Reading a minibinder interface on a Fis family regulator

The surface this binder covers is made of a pair of adjacent strands, the helices on either side and the nearby loops. It belongs to a Fis family transcriptional regulator from Catenovulum agarivorans, and the sequence shown may be just one domain of that protein. All structures and binding changes here come from computation, with nothing measured in a lab.

The target sequence is: MAQIKPMPKQNQKLTQKQIKQLDKQIVRQLTQVCHLAQNEIDGFEWLTHVVDYANLAKSLKVILVFATSEQRVNAQREHANKIKAWVVEYLQPLDITFSNIDKQIQFDSEQACNNQHNGNWQYRLTCLH

The starting binder, 83 residues long, is: QESELAKYYKSIVLKAKKDPEFKRRLREVYRKFARGEISDEEVERFFEENGFLGFLISPNEEKRRELLLGKLKYIVELAEAEQ

Modelled complex:
């Protein structure tokens, strides 16, 4: 089983090897959040992360995607604090902190992507701030 | 102005425009994956071996395949646009 390795402080420059290792660890940890969301939150479909490793604490975004916009609204209203706690908890072993968790954890829907970008997630995700 | 993901796609597209062998392999991976001839893991390994990391996490196998196919299509289309 893969072990969680100590990582340099977030404001230090990472080597390419360290970036690959850290990204794999982030994926492993966020996969656990994905399973929790699948089990507990109606309409959850998938999640992804976007990050600039030169500025991890400010740039890391986790986007949770729901099937419909109504399910996204309901999840955000009823479960946002729980979801934020899961993300913080599961990334904490990697010594990852969030500068602004309320903006860095985002909610979206397949319905919105279909309506606004004809289902083109790759383009839609590049438009996130 | 430019998001981190936009920079990520730009770097892949630039590599494809500068490296004809990488572009050929990218097209081959896209074609094979669209036809069901290679697995999700093979596509992810291709990106990892070329210095590009995965971003998509899905508990649903069909959704993950759909997102990977869309990623490949998007990159190929950008790499083939002008120049």

Each variant is built from the best design so far, called the parent, and compared with it. Edits are always in the binder, and target residues are marked as such.

The first variant is Gln1Arg + Pro59Tyr. Gln1 grazes target His129, while Pro59, in a loop, rests against target Cys34, Gln38 and Phe44. What is this pair likely to do to binding? Likely diminish it, so the parent stays. Arg1 gains a backbone hydrogen bond to target His129, but Tyr59 keeps only target Cys34, and neighbouring Ile57 loses target Leu30 and Thr31. The large ring may unseat the loop.

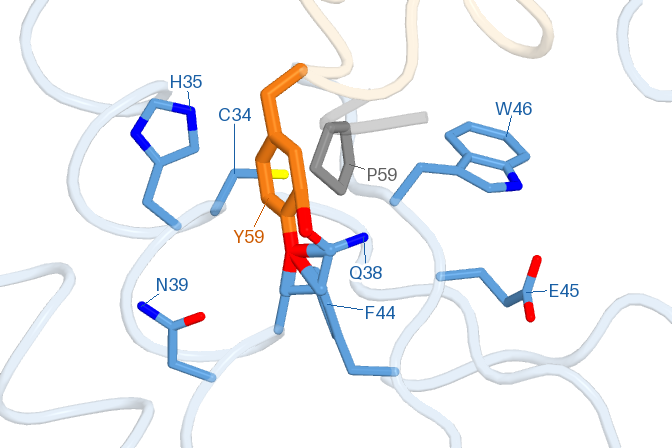
Pro59Tyr near target Cys34, Gln38 and Phe44, with the old side chain gray, the new one orange and target residues blue. The close-ups each come from a single predicted structure, whose polar contacts are dashed; a bond that most other predictions lack is treated as absent in the text.

Next is Tyr9Glu + Leu53Val + Gly70Asp. Tyr9 lies against target Gln122 and Thr126, Leu53 meets target Asp23, and Gly70 skims target Gln122. Could these edits cost the binder some grip? Yes, the predicted grip loosens greatly. Val53 touches target Lys20 and Asp23, but Glu9 hardly reaches target Gln122 and Asp70 finds no steady partner. Other contacts with target Thr126 and Tyr123 vanish, suggesting that this patch suits a ring better than added acids.

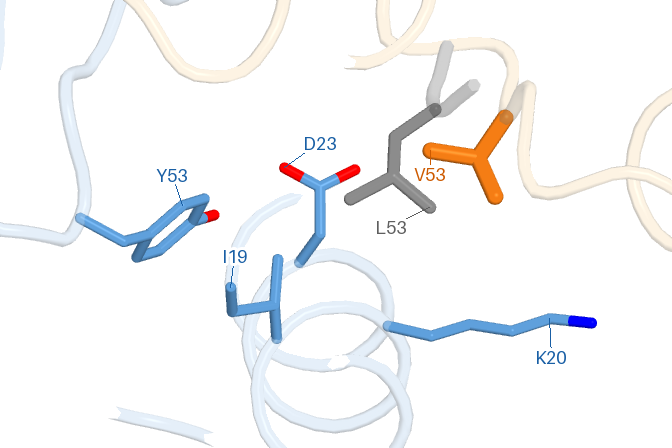
Leu53Val near target Lys20 and Asp23.

In Glu4Gln + Gly54Glu, the old Glu4 touches target Val51 and sits close to the like charge of target Asp52, while Gly54 brushes target Asp23 and His49. Would you expect affinity to go up or down? Neither, the prediction says, and the parent stays. Gln4 hydrogen bonds to target Asp52 and the Glu54 backbone to target Asp23, but Ser3 loses its packing against target Thr126. New hydrogen bonds need not bring a net gain.

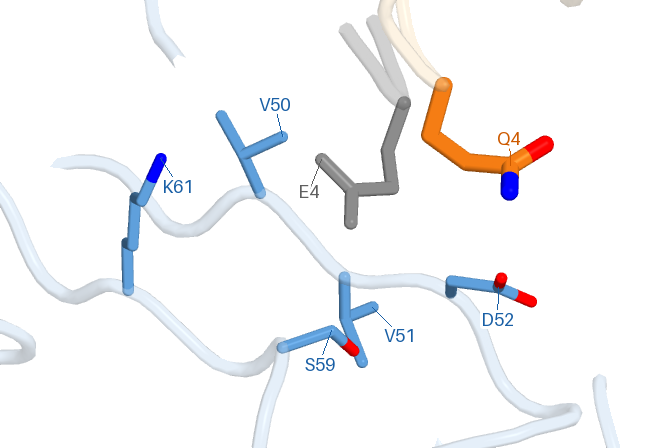
Glu4Gln near target Val51 and Asp52.

Consider Lys7Arg + Leu56Tyr. Lys7 has no steady partner, and Leu56 leans on target Trp46. Would skipping this variant mean missing a better binder? Yes, it is predicted to bind better and becomes the parent. Arg7 forms a salt bridge with target Asp52, while Tyr56 only grazes target Thr48. Arginine's long, broad charged group is a plausible reason, though the edits are not tested apart.

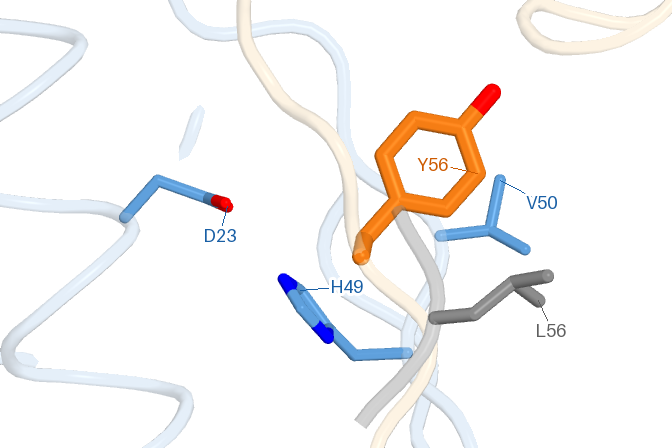
Leu56Tyr near target Asp23, His49 and Val50, with the old binder laid onto the new pose.

Tyr9Phe + Gly70Ile + Tyr74Glu changes residues that all face target Gln122, with Tyr9 also touching target Thr126 and Tyr74 target Tyr123. Which way does predicted binding move? Steeply downward. The model cannot place the binder reliably, so no new contacts can be read. Crowding at position 70 or losing the ring at 74 could be responsible.

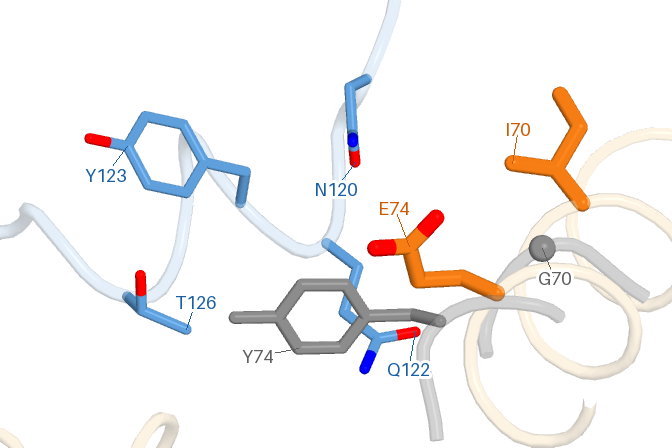
Tyr74Glu and Gly70Ile near target Gln122, Tyr123 and Thr126.

Now take Leu53Pro + Lys71Ser. In this parent Leu53 contacts target Ile19 and Lys20, and Lys71 just reaches target Gln122. Is the variant a stronger or weaker binder? Stronger, by prediction, and both edits carry forward. Pro53 settles against target Val51 and Tyr53, with a backbone hydrogen bond to target His49, and Ser71 hydrogen bonds to target Gln122. Proline may steady the loop while the short serine fits close to its partner.

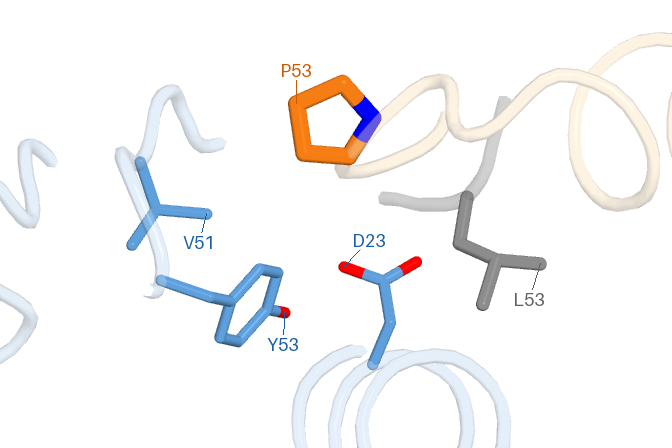
Leu53Pro near target Val51 and Tyr53, with the old binder laid onto the new pose.

In Leu5Met + Ala6Gly + Phe52Ile, Leu5 starts out nestled among target Val50, Leu125 and Thr126, Ala6 touches target Thr126, and Phe52 has no lasting contact. What is binding likely to do? Likely nothing, so the parent remains. Met5 keeps the same partners, Gly6 makes only faint contact, and Ile52 still has none. The patch under position 5 seems to accept another hydrophobic shape.

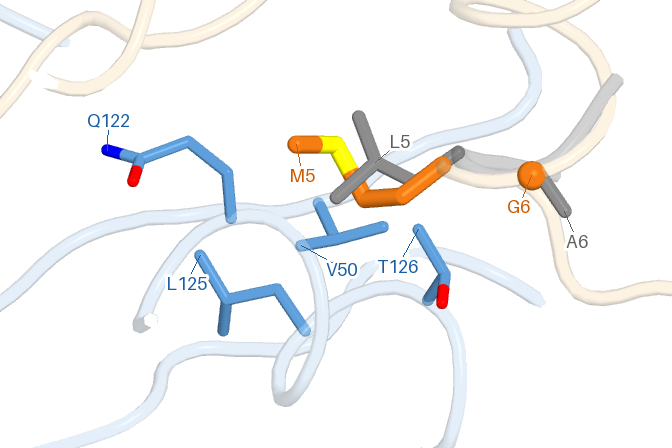
Leu5Met and Ala6Gly near target Val50, Leu125 and Thr126.

Ser3 hydrogen bonds to the backbone of target Thr126, and Pro59 sits against target Cys34 and Gln38. Could Ser3Asp + Pro59Asn weaken the hold? Yes, the predicted hold is far weaker, with no trustworthy placement of the binder. Aspartate lacks serine's hydroxyl donor and asparagine lacks proline's rigidity, and either loss might matter.

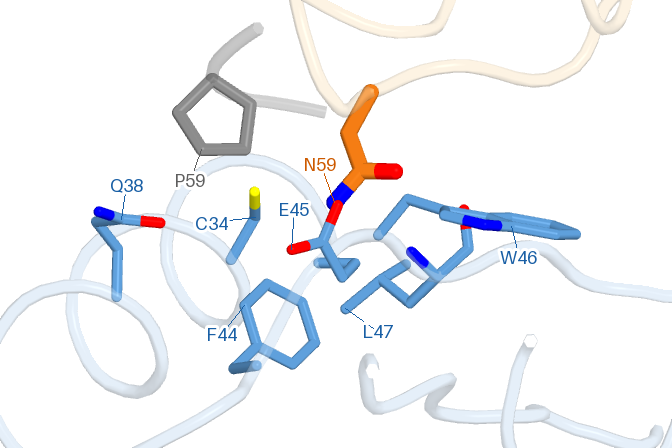
Pro59Asn near target Cys34 and Gln38, with the variant laid onto the earlier design's pose.

Glu48 forms a salt bridge with target Lys24. Leu67 touches target Trp46 and Trp121, and its backbone hydrogen bonds to target Gln122. In your view, does Glu48Asn + Leu67Met push affinity up or down? Far down, as modelled. Met67 keeps both tryptophans, but Asn48 only skims target Gln16, and the binder shifts, separating Glu4 and Arg7 from target Asp52. Either edit could have prompted the shift.

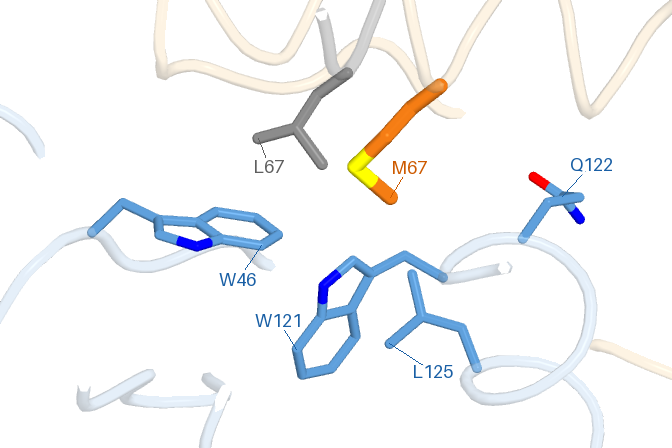
Leu67Met near target Trp46, Trp121 and Gln122.

Leu5Val + Phe55Tyr alters the leucine beside target Val50, Leu125 and Thr126, and a phenylalanine that touches target Val27 and bonds through its backbone to target Thr48. Would passing it over forfeit a better binder? No, predicted binding is about the same, and the parent stays. Both new residues keep those contacts, probably because valine is still hydrophobic and the backbone bond needs no particular ring.

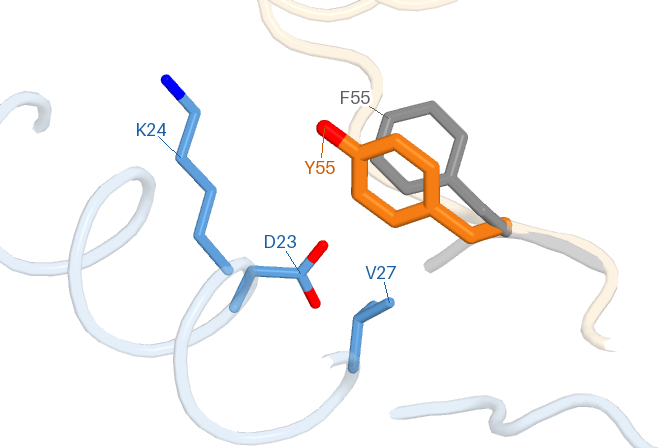
Phe55Tyr near target Asp23, Lys24 and Val27.

Glu4 lies by target Val51 and Asp52, and Ala6 against target Thr126. Where does predicted binding go with Glu4Lys + Ala6Asp? Sharply downward, and the binder's position becomes uncertain. Lysine looks like a match for target Asp52, but target Lys61 is also near, and aspartate puts a charge where a methyl group sat. Either could be the trouble.

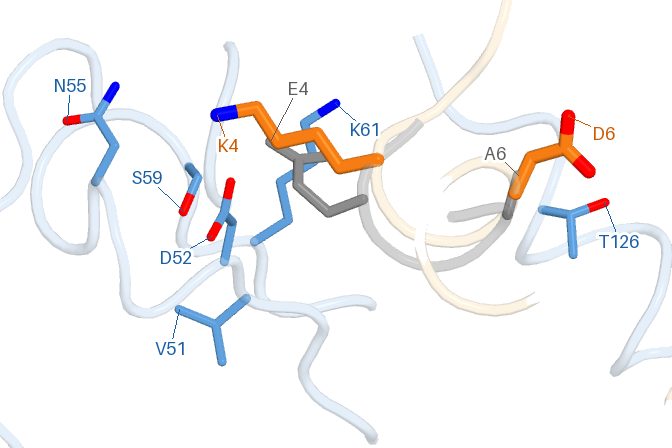
Glu4Lys and Ala6Asp near target Asp52, Lys61 and Thr126.

Arg7Val + Tyr9Arg + Leu67Gln replaces the salt bridge partner of target Asp52, the ring on target Gln122 and Thr126, and the leucine against target Trp46 and Trp121. Is it stronger or weaker than the parent? Much weaker in the prediction, with no dependable bound arrangement. So many supports change together that no single edit can be blamed.

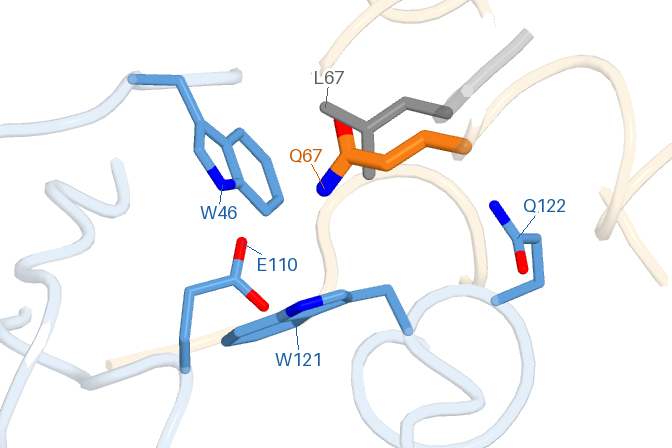
Leu67Gln near target Trp46 and Trp121, with the variant laid onto the earlier design's pose.

Then comes Glu4Val + Glu48Leu + Phe55Gly. Glu4 touches target Val51 and Asp52, Glu48 pairs with target Lys24, and Phe55 covers target Val27. What is the likely effect on binding? Likely an enhancement, and this becomes the parent. Val4 adds target Val50, Leu48 lies along target Lys20, Asp23 and Lys24, and Gly55 retains the backbone bond to target Thr48. Added hydrophobic contact, perhaps with the carbon stems of the lysines, may outweigh the lost salt bridge and ring.

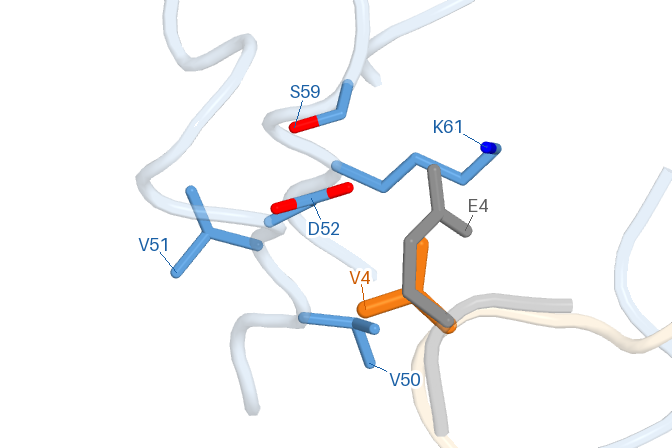
Glu4Val near target Val50, Val51 and Asp52.

With Val4 against target Val50, Val51 and Asp52, and Ser71 bonded to target Gln122, could Val4Glu + Ser71Gln loosen the grip? No, the computed grip holds about level, and the parent is kept. Glu4 again sits near the like charge of target Asp52 but pairs with target Lys61, and Gln71 rests against target Gln122. This hints that Val4 alone does not explain the previous gain.

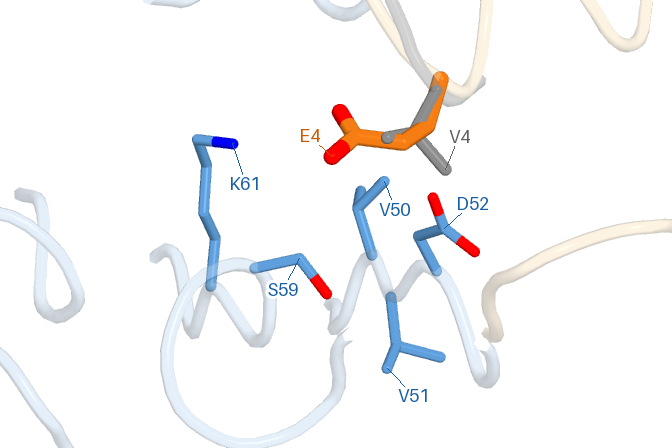
Val4Glu near target Asp52 and Lys61.

For Tyr9Ile + Tyr56Glu + Leu67Ile, recall that Tyr9 covers target Gln122 and Thr126, and Leu67 meets target Trp46 and Trp121. Tyr56 by now contacts target Trp46 and hydrogen bonds to target Gln122. Do you expect affinity to rise or fall? It is predicted to fall a long way. Ile9 and Glu56 make only glancing contacts, and Ile67 keeps just target Trp46. The replacements apparently fill this region poorly.

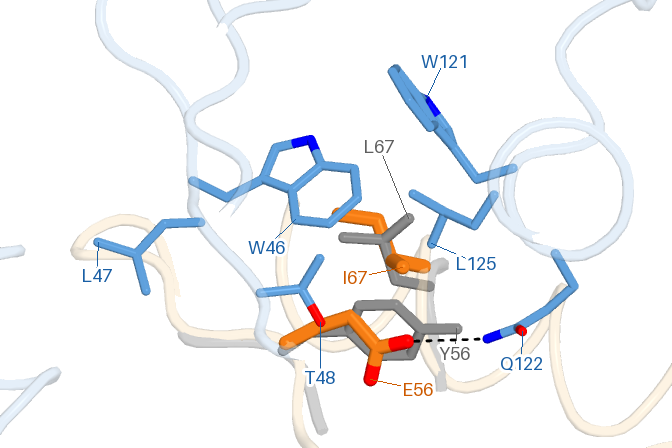
Leu67Ile and Tyr56Glu near target Trp46, Trp121 and Gln122.

Tyr56 and Ser58 both touch target Trp46, and they hydrogen bond to target Gln122 and the backbone of target Glu45, respectively. Would leaving out Tyr56Val + Ser58Asn mean missing an improvement? No, predicted binding declines steeply. Val56 meets target Thr48 instead, Asn58 scarcely reaches target Trp46, and both hydrogen bonds go, as does the one from Leu67 to target Gln122. The loop probably depends on the original shapes and hydroxyls.

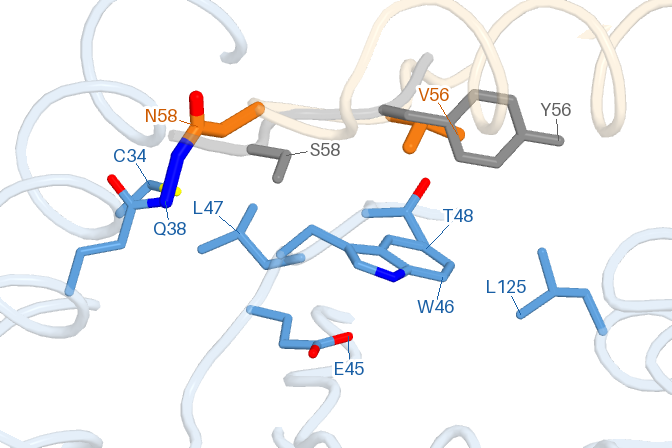
Tyr56Val and Ser58Asn near target Glu45, Trp46 and Thr48.

Ser3Leu + Ser58Asp replaces serines that bond to the target backbone at Thr126 and Glu45. In which direction is binding predicted to move? Far downward, and the model finds no convincing fit. Neither new side chain normally donates a hydrogen bond, which may explain the loss.

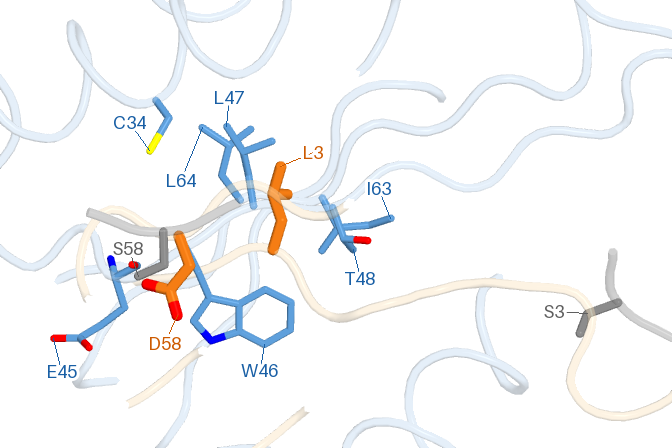
Ser3Leu and Ser58Asp, with target Glu45, Trp46 and Leu47 drawn and the variant laid onto the earlier design's pose.

In Tyr9Leu + Ile57Leu, Tyr9 starts against target Gln122 and Thr126. Ile57 sits among target Val27, Leu30, Thr31, Cys34 and Leu47, pairing backbone to backbone with the last. Is this a stronger or weaker binder? Weaker, the model suggests. Leu57 keeps the backbone bond but loses target Val27 and Thr31, Pro59 loses target Cys34, and Leu9 only brushes target Thr126. Shape seems to count as well as hydrophobicity.

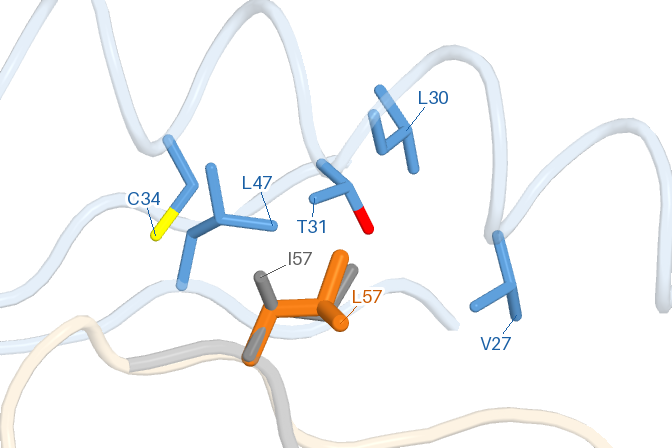
Ile57Leu near target Val27, Leu30, Thr31, Cys34 and Leu47.

The best design overall carries Glu4Val + Lys7Arg + Glu48Leu + Leu53Pro + Phe55Gly + Leu56Tyr + Lys71Ser. It is predicted to bind far better than the start, with a confidently modelled interface.

Its sequence is: QESVLARYYKSIVLKAKKDPEFKRRLREVYRKFARGEISDEEVERFFLENGFPGGYISPNEEKRRELLLGSLKYIVELAEAEQ

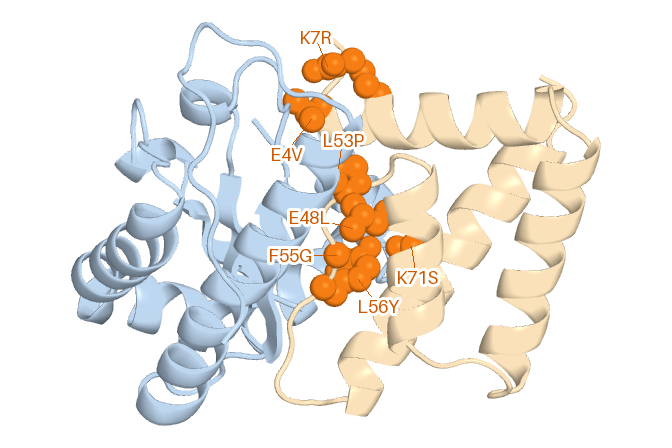
The final complex, with the target pale blue, the binder pale orange and side chains that differ from the start as orange spheres.

What does this target want? Since edits always come in groups, each preference is an inference. The predictions favor a loop bonded to the backbone of the target's strands, with isoleucine at binder position 57 among target Val27, Leu30, Cys34 and Leu47, serine at 58 and proline at 59. They favor Tyr56 and Leu67 around target Trp46, Tyr9 and Tyr74 beside target Gln122, and the hydroxyl of Ser3 at target Thr126. Arg7 opposite target Asp52, Leu48 along target Lys20 and Lys24, and Pro53 by target Tyr53 each arrive with a predicted gain. Position 5 accepts several hydrophobic side chains, and 4, 55 and 71 also allow some variety.

The predictions disfavor new acids near target Trp46, Gln122 and Thr126, and every variant that replaces Ser3, Tyr9, Ser58, Pro59 or Leu67 fares worse. At the closely fitted positions, they argue against assuming that even a similar side chain will do.